User: My target is the head decoration protein from Xanthomonadaceae: MKSTPITATAFKTGNSPFLRGGSATFSNLSASAATLQGSDTEAGTYTTLATLPATSQTEVQNLPQWIKLSAAGTVYALAG

The starting antibody Fv, numbered sequentially along each chain, is: VH: EVKLLESGPGLVAPSESLSITCTISGFSGQPNMVSWIRQPPGKGLEWLGVIEGDRWTVFNSLFKSRLSITRDNSKSQVFLEMDSLQTDDTAMYYCAKDDERKYGEYWGQGTSVTVSS VL: EIVMTQSPKFMSTSIGDRVNITCKATQNILYELTWYQQKPGQSPQALIFLAMLLHTGVPARFTGSGSGTDFTLTINNVKSEDLADYFCLQDLWDHDTFGSGTKLEIK

Predicted starting complex, target first:
């Protein structure tokens, strides 16, 4: 299964065929929860899109143009 | 239910080209990634390449000069073309796709291609 | 190019045993590893993705572990239907690479 790592560095959703459809499932492989944040602009204010529980899969819809984690983590986006 | 089916020529002469069609049924929605894999008789799996969306292709560097992957979304078909076949290109050829909704993968049953005079 | 080396190449085991199959990458591939099972005469079937997550319908006796360069597929309580070839696949880079394969036979 193809996936894209999501980090604390802002990532443009349109740069990935997995994310440009506006939704994805996020796999958090860590034993700690992660926070997915988004913004319509790279340098804009990032707001919480979802909390990703430890060792979980979370579907998130309506992804903005820019996403990141609030802190470093082990999170992968699965397309779809 | 998603199904993939490979259809190819069966027998190809050396130096000729191969064309295989992967027909995908039971799927609709987002751009999908379709991969091509082959398996020579009695040997392991070799990844050939992938098409993502309409025209993003990535190829195994060992085959890149001889491969083309294209698609026709109106027919739910993906095409593998390989040029300049030699006898060591004899293999079972598979197409495969991810199923993000079910956290799984779908593989076709494969089509056997023999390269022989 | 990333080379994926599996060991052992061949293993014979008994029903009820625990089996470990290893895959080693020549470069750090993070968690970008998929395990496949190929039963005789069949297409490969994915078992585990992202090194440790079970695909839908895969029995819980299959587990995956590791990250970076060293990965392990564990089969607990081996059953007769587990007779197969097993392959790892790295999918981090712009071209994927399969491991060399492990043949598992049941005594």
């Amino acid at each position: 299964m193809k996936s894209t790592p999501i980090t604390a560095t802002a990532f443009k959703t349109g740069n990935s065929p997995f994310l440009r459809g506006g939704s994805a499932t996020f796999s958090n492989l860590s034993a700690s929860a992660a926070t997915l944040q988004g913004s319509d602009t790279e340098a804009g204010t990032y707001t919480t899109l979802a909390t990703l529980p430890a060792t979980s899969q979370t579907e998130v819809q309506n992804l903005p143009q820019w996403i990141k984690l609030s802190a470093a983590g082990t999170v992968y986006a699965l397309a779809g | 239910e998603v199904k993939l089916l490979e259809s190819g020529p069966g027998l190809v002469a050396p130096s000729e080209s191969l064309s295989i069609t992967c027909t995908i049924s039971g799927f609709s929605g987002q751009p999908n990634m379709v991969s091509w894999i082959r398996q020579p008789p009695g040997k392991g799996l070799e990844w050939l390449g992938v098409i993502e969306g309409d025209r993003w292709t990535v190829f195994n560097s060992l085959f890149k000069s001889r491969l083309s992957i294209t698609r026709d979304n109106s027919k739910s078909q993906v095409f593998l073309e390989m040029d300049s076949l030699q006898t060591d290109d004899t293999a079972m050829y598979y197409c495969a796709k991810d199923d993000e909704r079910k956290y799984g993968e779908y593989w076709g049953q494969g089509t056997s291609v023999t390269v022989s005079s | 190019e990333i080379v994926m080396t599996q060991s052992p190449k061949f293993m014979s085991t008994s029903i009820g045993d625990r089996v470990n199959i290893t895959c080693k990458a020549t470069q750090n591939i993070l968690y970008e590893l998929t395990w496949y099972q190929q039963k005789p005469g069949q297409s490969p079937q994915a078992l585990i993705f992202l090194a440790m997550l079970l695909h839908t319908g895969v029995p819980a006796r299959f587990t995956g572990s590791g990250s970076g360069t060293d990965f392990t597929l564990t089969i607990n309580n081996v059953k007769s239907e587990d007779l197969a070839d097993y392959f790892c696949l790295q999918d981090l880079w712009d071209h994927d690479t399969f491991g060399s394969g492990t043949k598992l036979e049941i005594k």

How does it sit on the target?

Model: Both chains gather around the target's first residues, M1 and K2. Light-chain CDR-L1 and CDR-L2 cover a patch around target L29 and Y76, while the heavy-chain loops reach P17, F18 and the end of the target chain, L78 to G80. All structures and outcomes here are computed predictions, with no experimental test behind them.

User: Light-chain L53 rests against target L29. What does L53I do?

Model: It is predicted to diminish binding, so the parent sequence stays. The mutant cannot be placed reliably, but isoleucine branches closer to the backbone and may fit less well against L29.

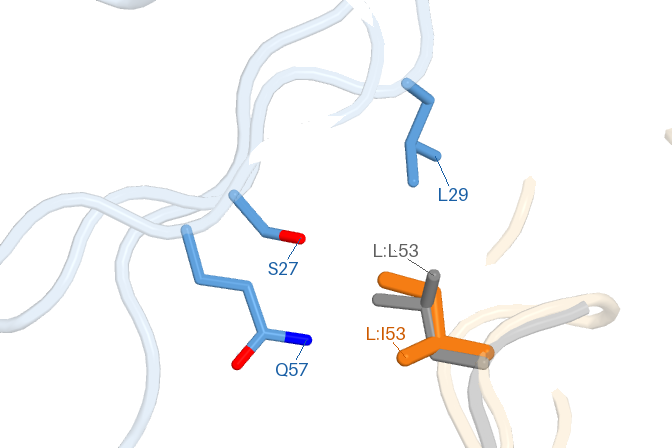
Light-chain L53I near target S27, L29 and Q57, with the old side chain gray, the new one orange and target residues blue. In every panel, a dashed line is a polar contact in that particular model; the text follows the consensus of the predictions, so the two can differ.

User: Heavy-chain E105 in CDR-H3 hydrogen-bonds to the backbone of target M1. What about E105R?

Model: Predicted affinity falls, and no dependable structure emerges. M1 begins the modelled chain, so its amino group can carry a positive charge, which would plausibly attract glutamate and repel arginine.

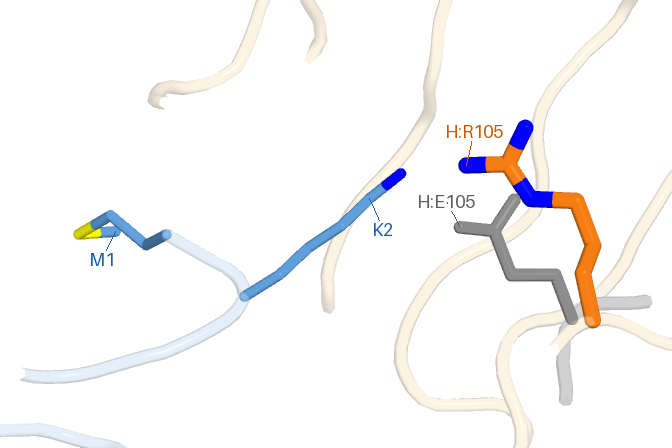
Heavy-chain E105R with target M1 and K2.

User: Heavy-chain D98, in the same loop, touches target M1 and hydrogen-bonds to the K2 backbone. How does D98Y fare?

Model: This mutation is predicted to destabilize the complex. Its new contacts are uncertain, though a bulky, neutral ring probably cannot reproduce the short aspartate's polar interaction.

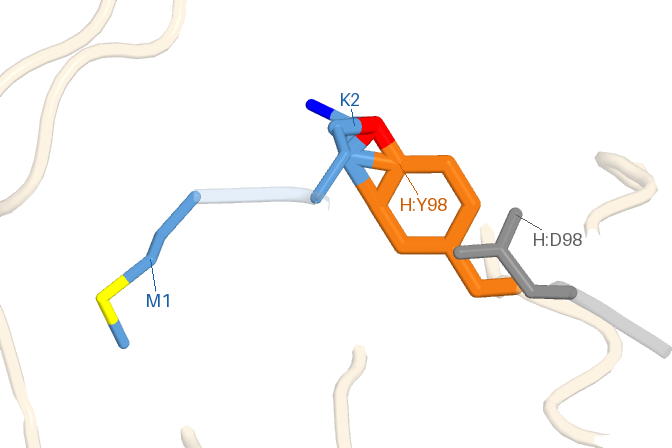
Heavy-chain D98Y with target M1 and K2.

User: Light-chain E32 in CDR-L1 hydrogen-bonds to target S3 and lies against Y76. What happens with E32Y?

Model: Predicted affinity falls sharply. There is no trustworthy pose to inspect, but tyrosine may be too large to keep the S3 bond while fitting beside Y76.

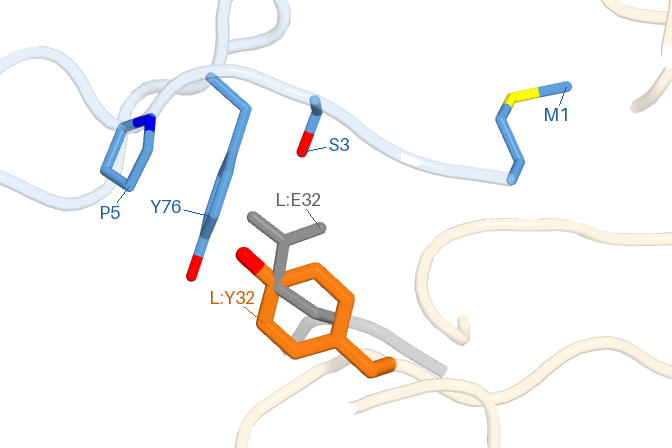
Light-chain E32Y with target M1, S3, P5 and Y76.

User: Light-chain D91 in CDR-L3 only grazes target M1 and K2. And D91E?

Model: It is predicted to boost binding, and this mutant becomes the parent sequence. E91 packs against M1 and hydrogen-bonds to its backbone. The extra methylene probably brings the same negative charge within reach of the target's amino terminus.

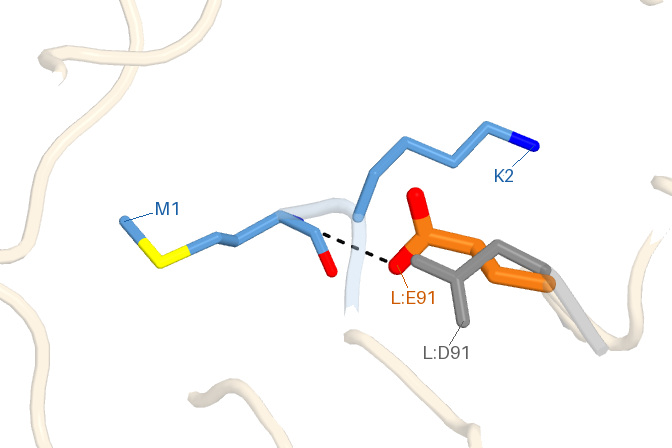
Light-chain D91E with target M1 and K2.

User: Light-chain L50 in CDR-L2 sits against target Y76. What does L50A do?

Model: It is predicted to destabilize the complex severely. The mutant's placement is unresolved, but trimming leucine to a methyl group likely removes hydrophobic packing against the aromatic ring.

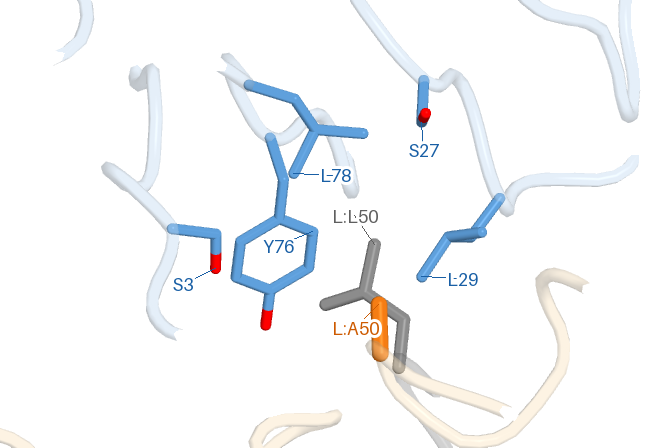
Light-chain L50A with target S3, S27, L29, Y76 and L78.

User: Light-chain F49, a framework residue, contacts target M1 and L78. How about F49P?

Model: Predicted affinity falls. Proline still touches M1 but misses L78, and light-chain H55 loses its M1 contact. Heavy-chain E100 gains a backbone-to-backbone hydrogen bond with target G80, which apparently cannot make up for the lost packing.

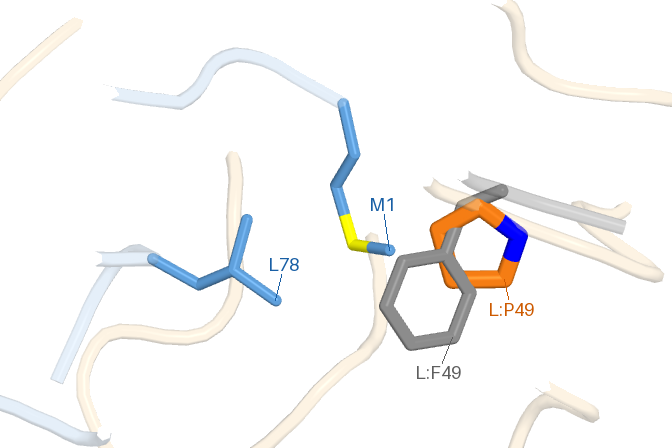
Light-chain F49P with target M1 and L78.

User: Heavy-chain G53 in CDR-H2 has no consistent contact with the target. What comes of G53R?

Model: The mutation is predicted to stabilize the complex, so it joins light-chain D91E in the parent sequence. Arginine makes no lasting target contact either, so the contacts do not explain the gain.

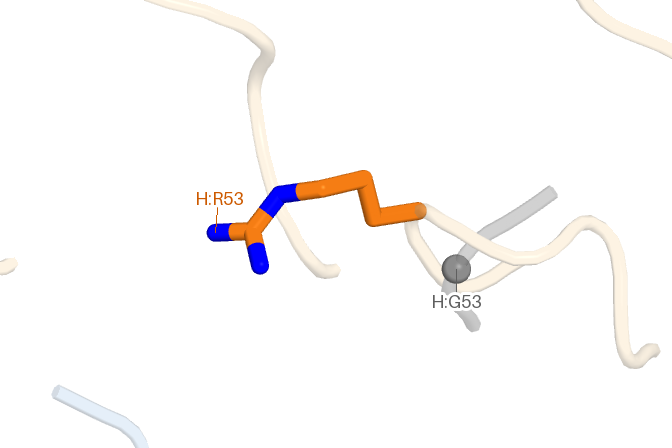
Heavy-chain G53R, with no target residue near enough to draw.

User: Back at light-chain E32, with its bond to target S3 and packing against Y76, what does E32Q do?

Model: Predicted affinity rises, and the mutation is carried forward. Glutamine keeps both interactions and adds a hydrogen bond to the S3 backbone. Unlike tyrosine, it preserves glutamate's size, and its amide can donate a hydrogen bond as well as accept one, which likely explains the benefit.

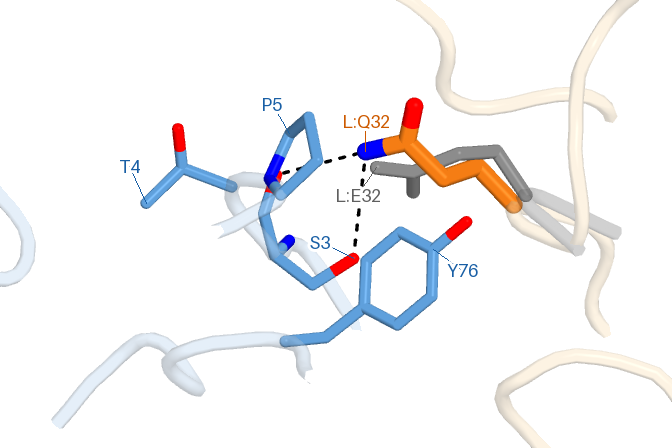
Light-chain E32Q with target S3, T4, P5 and Y76.

User: Light-chain E91 now touches target M1 and bonds to its backbone. What about E91F?

Model: It is predicted to diminish binding greatly, so E91 stays. Phenylalanine packs against M1 and K2, but the hydrogen bond is gone. Taken with the aspartate result, this suggests the position needs both a polar tip and enough reach.

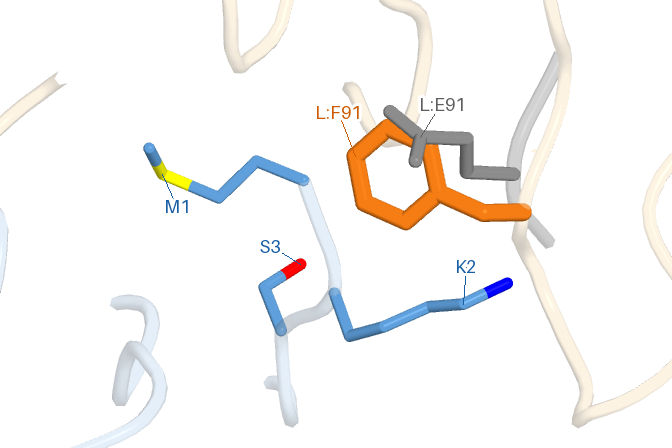
Light-chain E91F with target M1, K2 and S3.

User: Light-chain M52 in CDR-L2 leans on target L29. How does M52L compare?

Model: Predicted affinity is about the same, and the parent sequence keeps methionine. Leucine has no persistent target contact, suggesting that this particular contact with L29 contributes little.

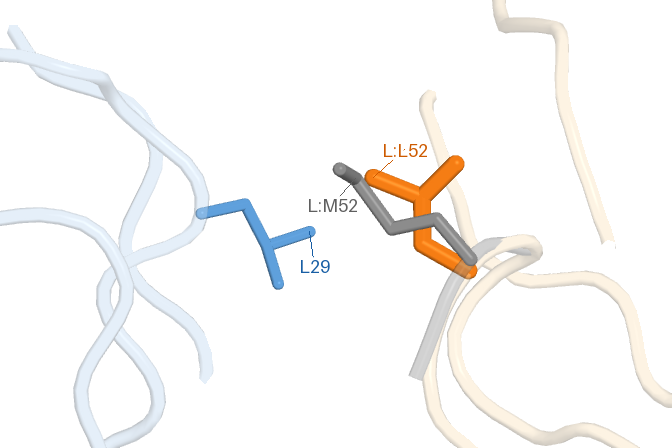
Light-chain M52L with target L29.

User: Heavy-chain D99 in CDR-H3 just brushes target M1. What happens with D99R?

Model: Predicted binding hardly changes, so the mutation is not kept. Arginine packs against M1 and hydrogen-bonds to target T25 and the A79 backbone, while heavy-chain R101 picks up target G80. However, heavy-chain E105 loses its bond to M1, and light-chain F49 loses target L78. The gains and losses may cancel.

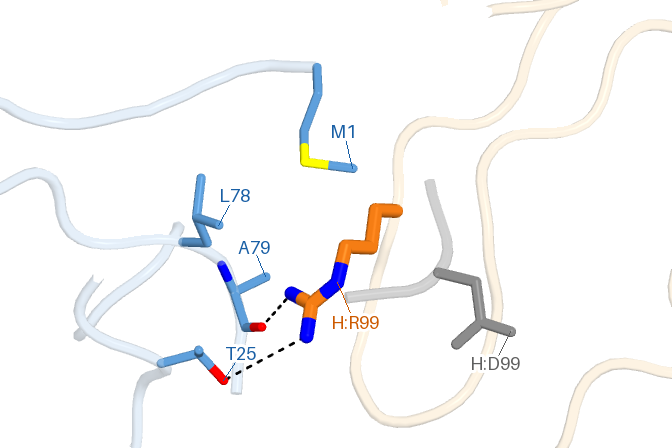
Heavy-chain D99R with target M1, T25, L78 and A79.

User: Light-chain L30 in CDR-L1 contacts target P5. And L30S?

Model: The complex is predicted to be about as stable as before, and the parent sequence stands. Serine only skims target Y76, and neighbouring light-chain Y31 loses a backbone hydrogen bond to that residue. Neither that bond nor the P5 contact seems decisive.

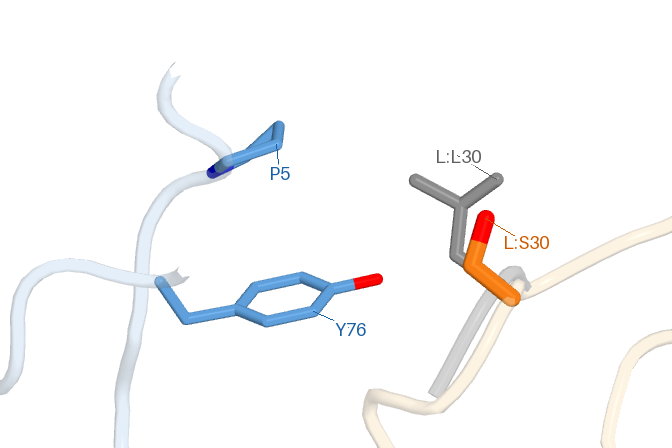
Light-chain L30S with target P5 and Y76.

User: Heavy-chain D98 still touches target M1 and bonds to the K2 backbone. What does D98W do?

Model: It is predicted to diminish binding. Tryptophan contacts M1 and A79 and bonds to the A79 backbone, but gives up the K2 bond. The salt bridge that heavy-chain E52 makes to target R20 in the parent sequence also disappears, as does the bond from light-chain T34 to M1. As with tyrosine, a large ring probably disturbs the polar contacts here.

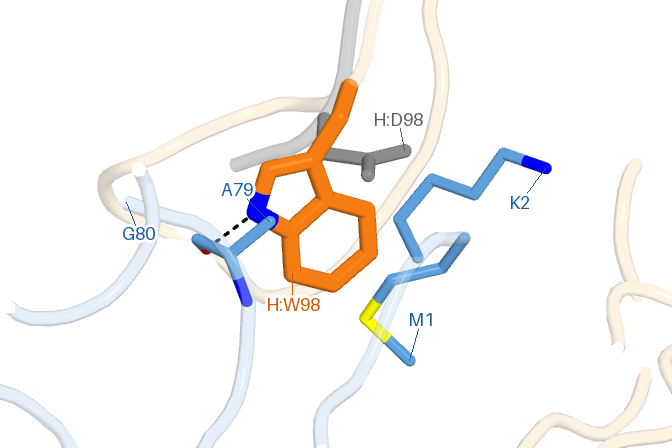
Heavy-chain D98W with target M1, K2, A79 and G80.

User: Light-chain T34 in CDR-L1 hydrogen-bonds to the backbone of target M1. How does T34L fare?

Model: Predicted affinity falls. Leucine has no hydroxyl and scarcely reaches M1, and light-chain E91 loses both its bond and its packing there. The small, polar threonine may help seat M1 where E91 can engage it.

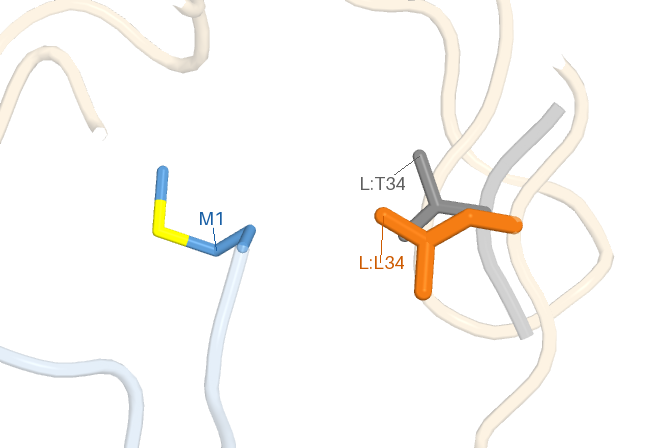
Light-chain T34L with target M1.

User: Heavy-chain E100 in CDR-H3 lies against target G80. What about E100L?

Model: Predicted affinity holds roughly level, so glutamate stays. Leucine spreads across target M1, L78, A79 and G80, and the contacts do not show why this wider packing brings no gain.

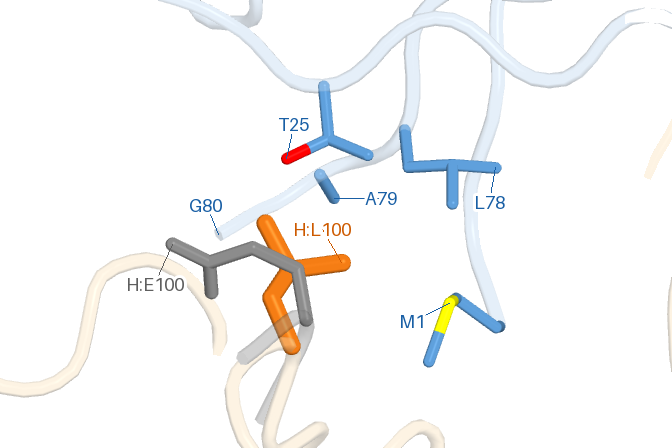
Heavy-chain E100L with target M1, T25, L78, A79 and G80.

User: Which design comes out best overall?

Model: The one carrying light-chain E32Q+D91E and heavy-chain G53R. Its predicted affinity is far above that of the starting design, with moderate confidence in the modelled interface.

Its sequence is: VH: EVKLLESGPGLVAPSESLSITCTISGFSGQPNMVSWIRQPPGKGLEWLGVIERDRWTVFNSLFKSRLSITRDNSKSQVFLEMDSLQTDDTAMYYCAKDDERKYGEYWGQGTSVTVSS VL: EIVMTQSPKFMSTSIGDRVNITCKATQNILYQLTWYQQKPGQSPQALIFLAMLLHTGVPARFTGSGSGTDFTLTINNVKSEDLADYFCLQELWDHDTFGSGTKLEIK

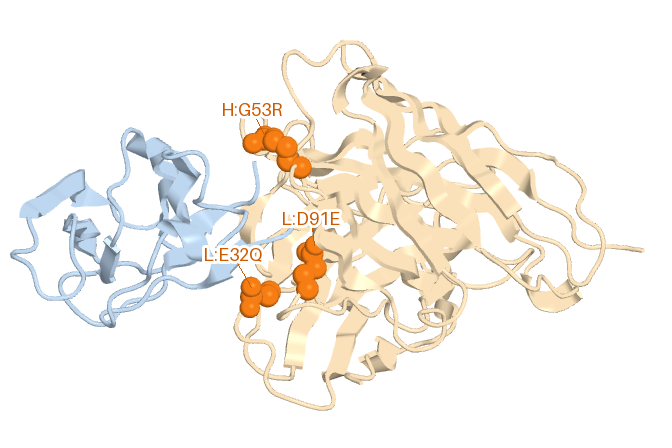
The whole final complex, with the target pale blue, the binder pale orange and side chains that differ from the start as orange spheres.

User: What does this target want from a binder?

Model: The predictions favor polar side chains of the right length around the backbone of target M1 to S3. That means glutamate at light-chain 91, threonine at light-chain 34, glutamine at light-chain 32, and the acidic heavy-chain D98 and E105. Some of this may depend on M1 being a free amino terminus, as it is in the sequence shown.

They also favor substantial hydrophobic side chains at light-chain F49, L50 and L53, covering target M1, L29, Y76 and L78. Arginine is preferred to glycine at heavy-chain 53, for unclear reasons. Light-chain 30 and 52 and heavy-chain 99 and 100 each tolerate the one mutation tried.

The changes to avoid, according to the predictions, are aromatic rings at light-chain 32 or 91 or heavy-chain 98, leucine at light-chain 34, charge reversal at heavy-chain 105, and shrinking or reshaping light-chain F49, L50 or L53. Around the target's amino terminus, they favor keeping well-placed hydrogen bonds over trading them for extra packing.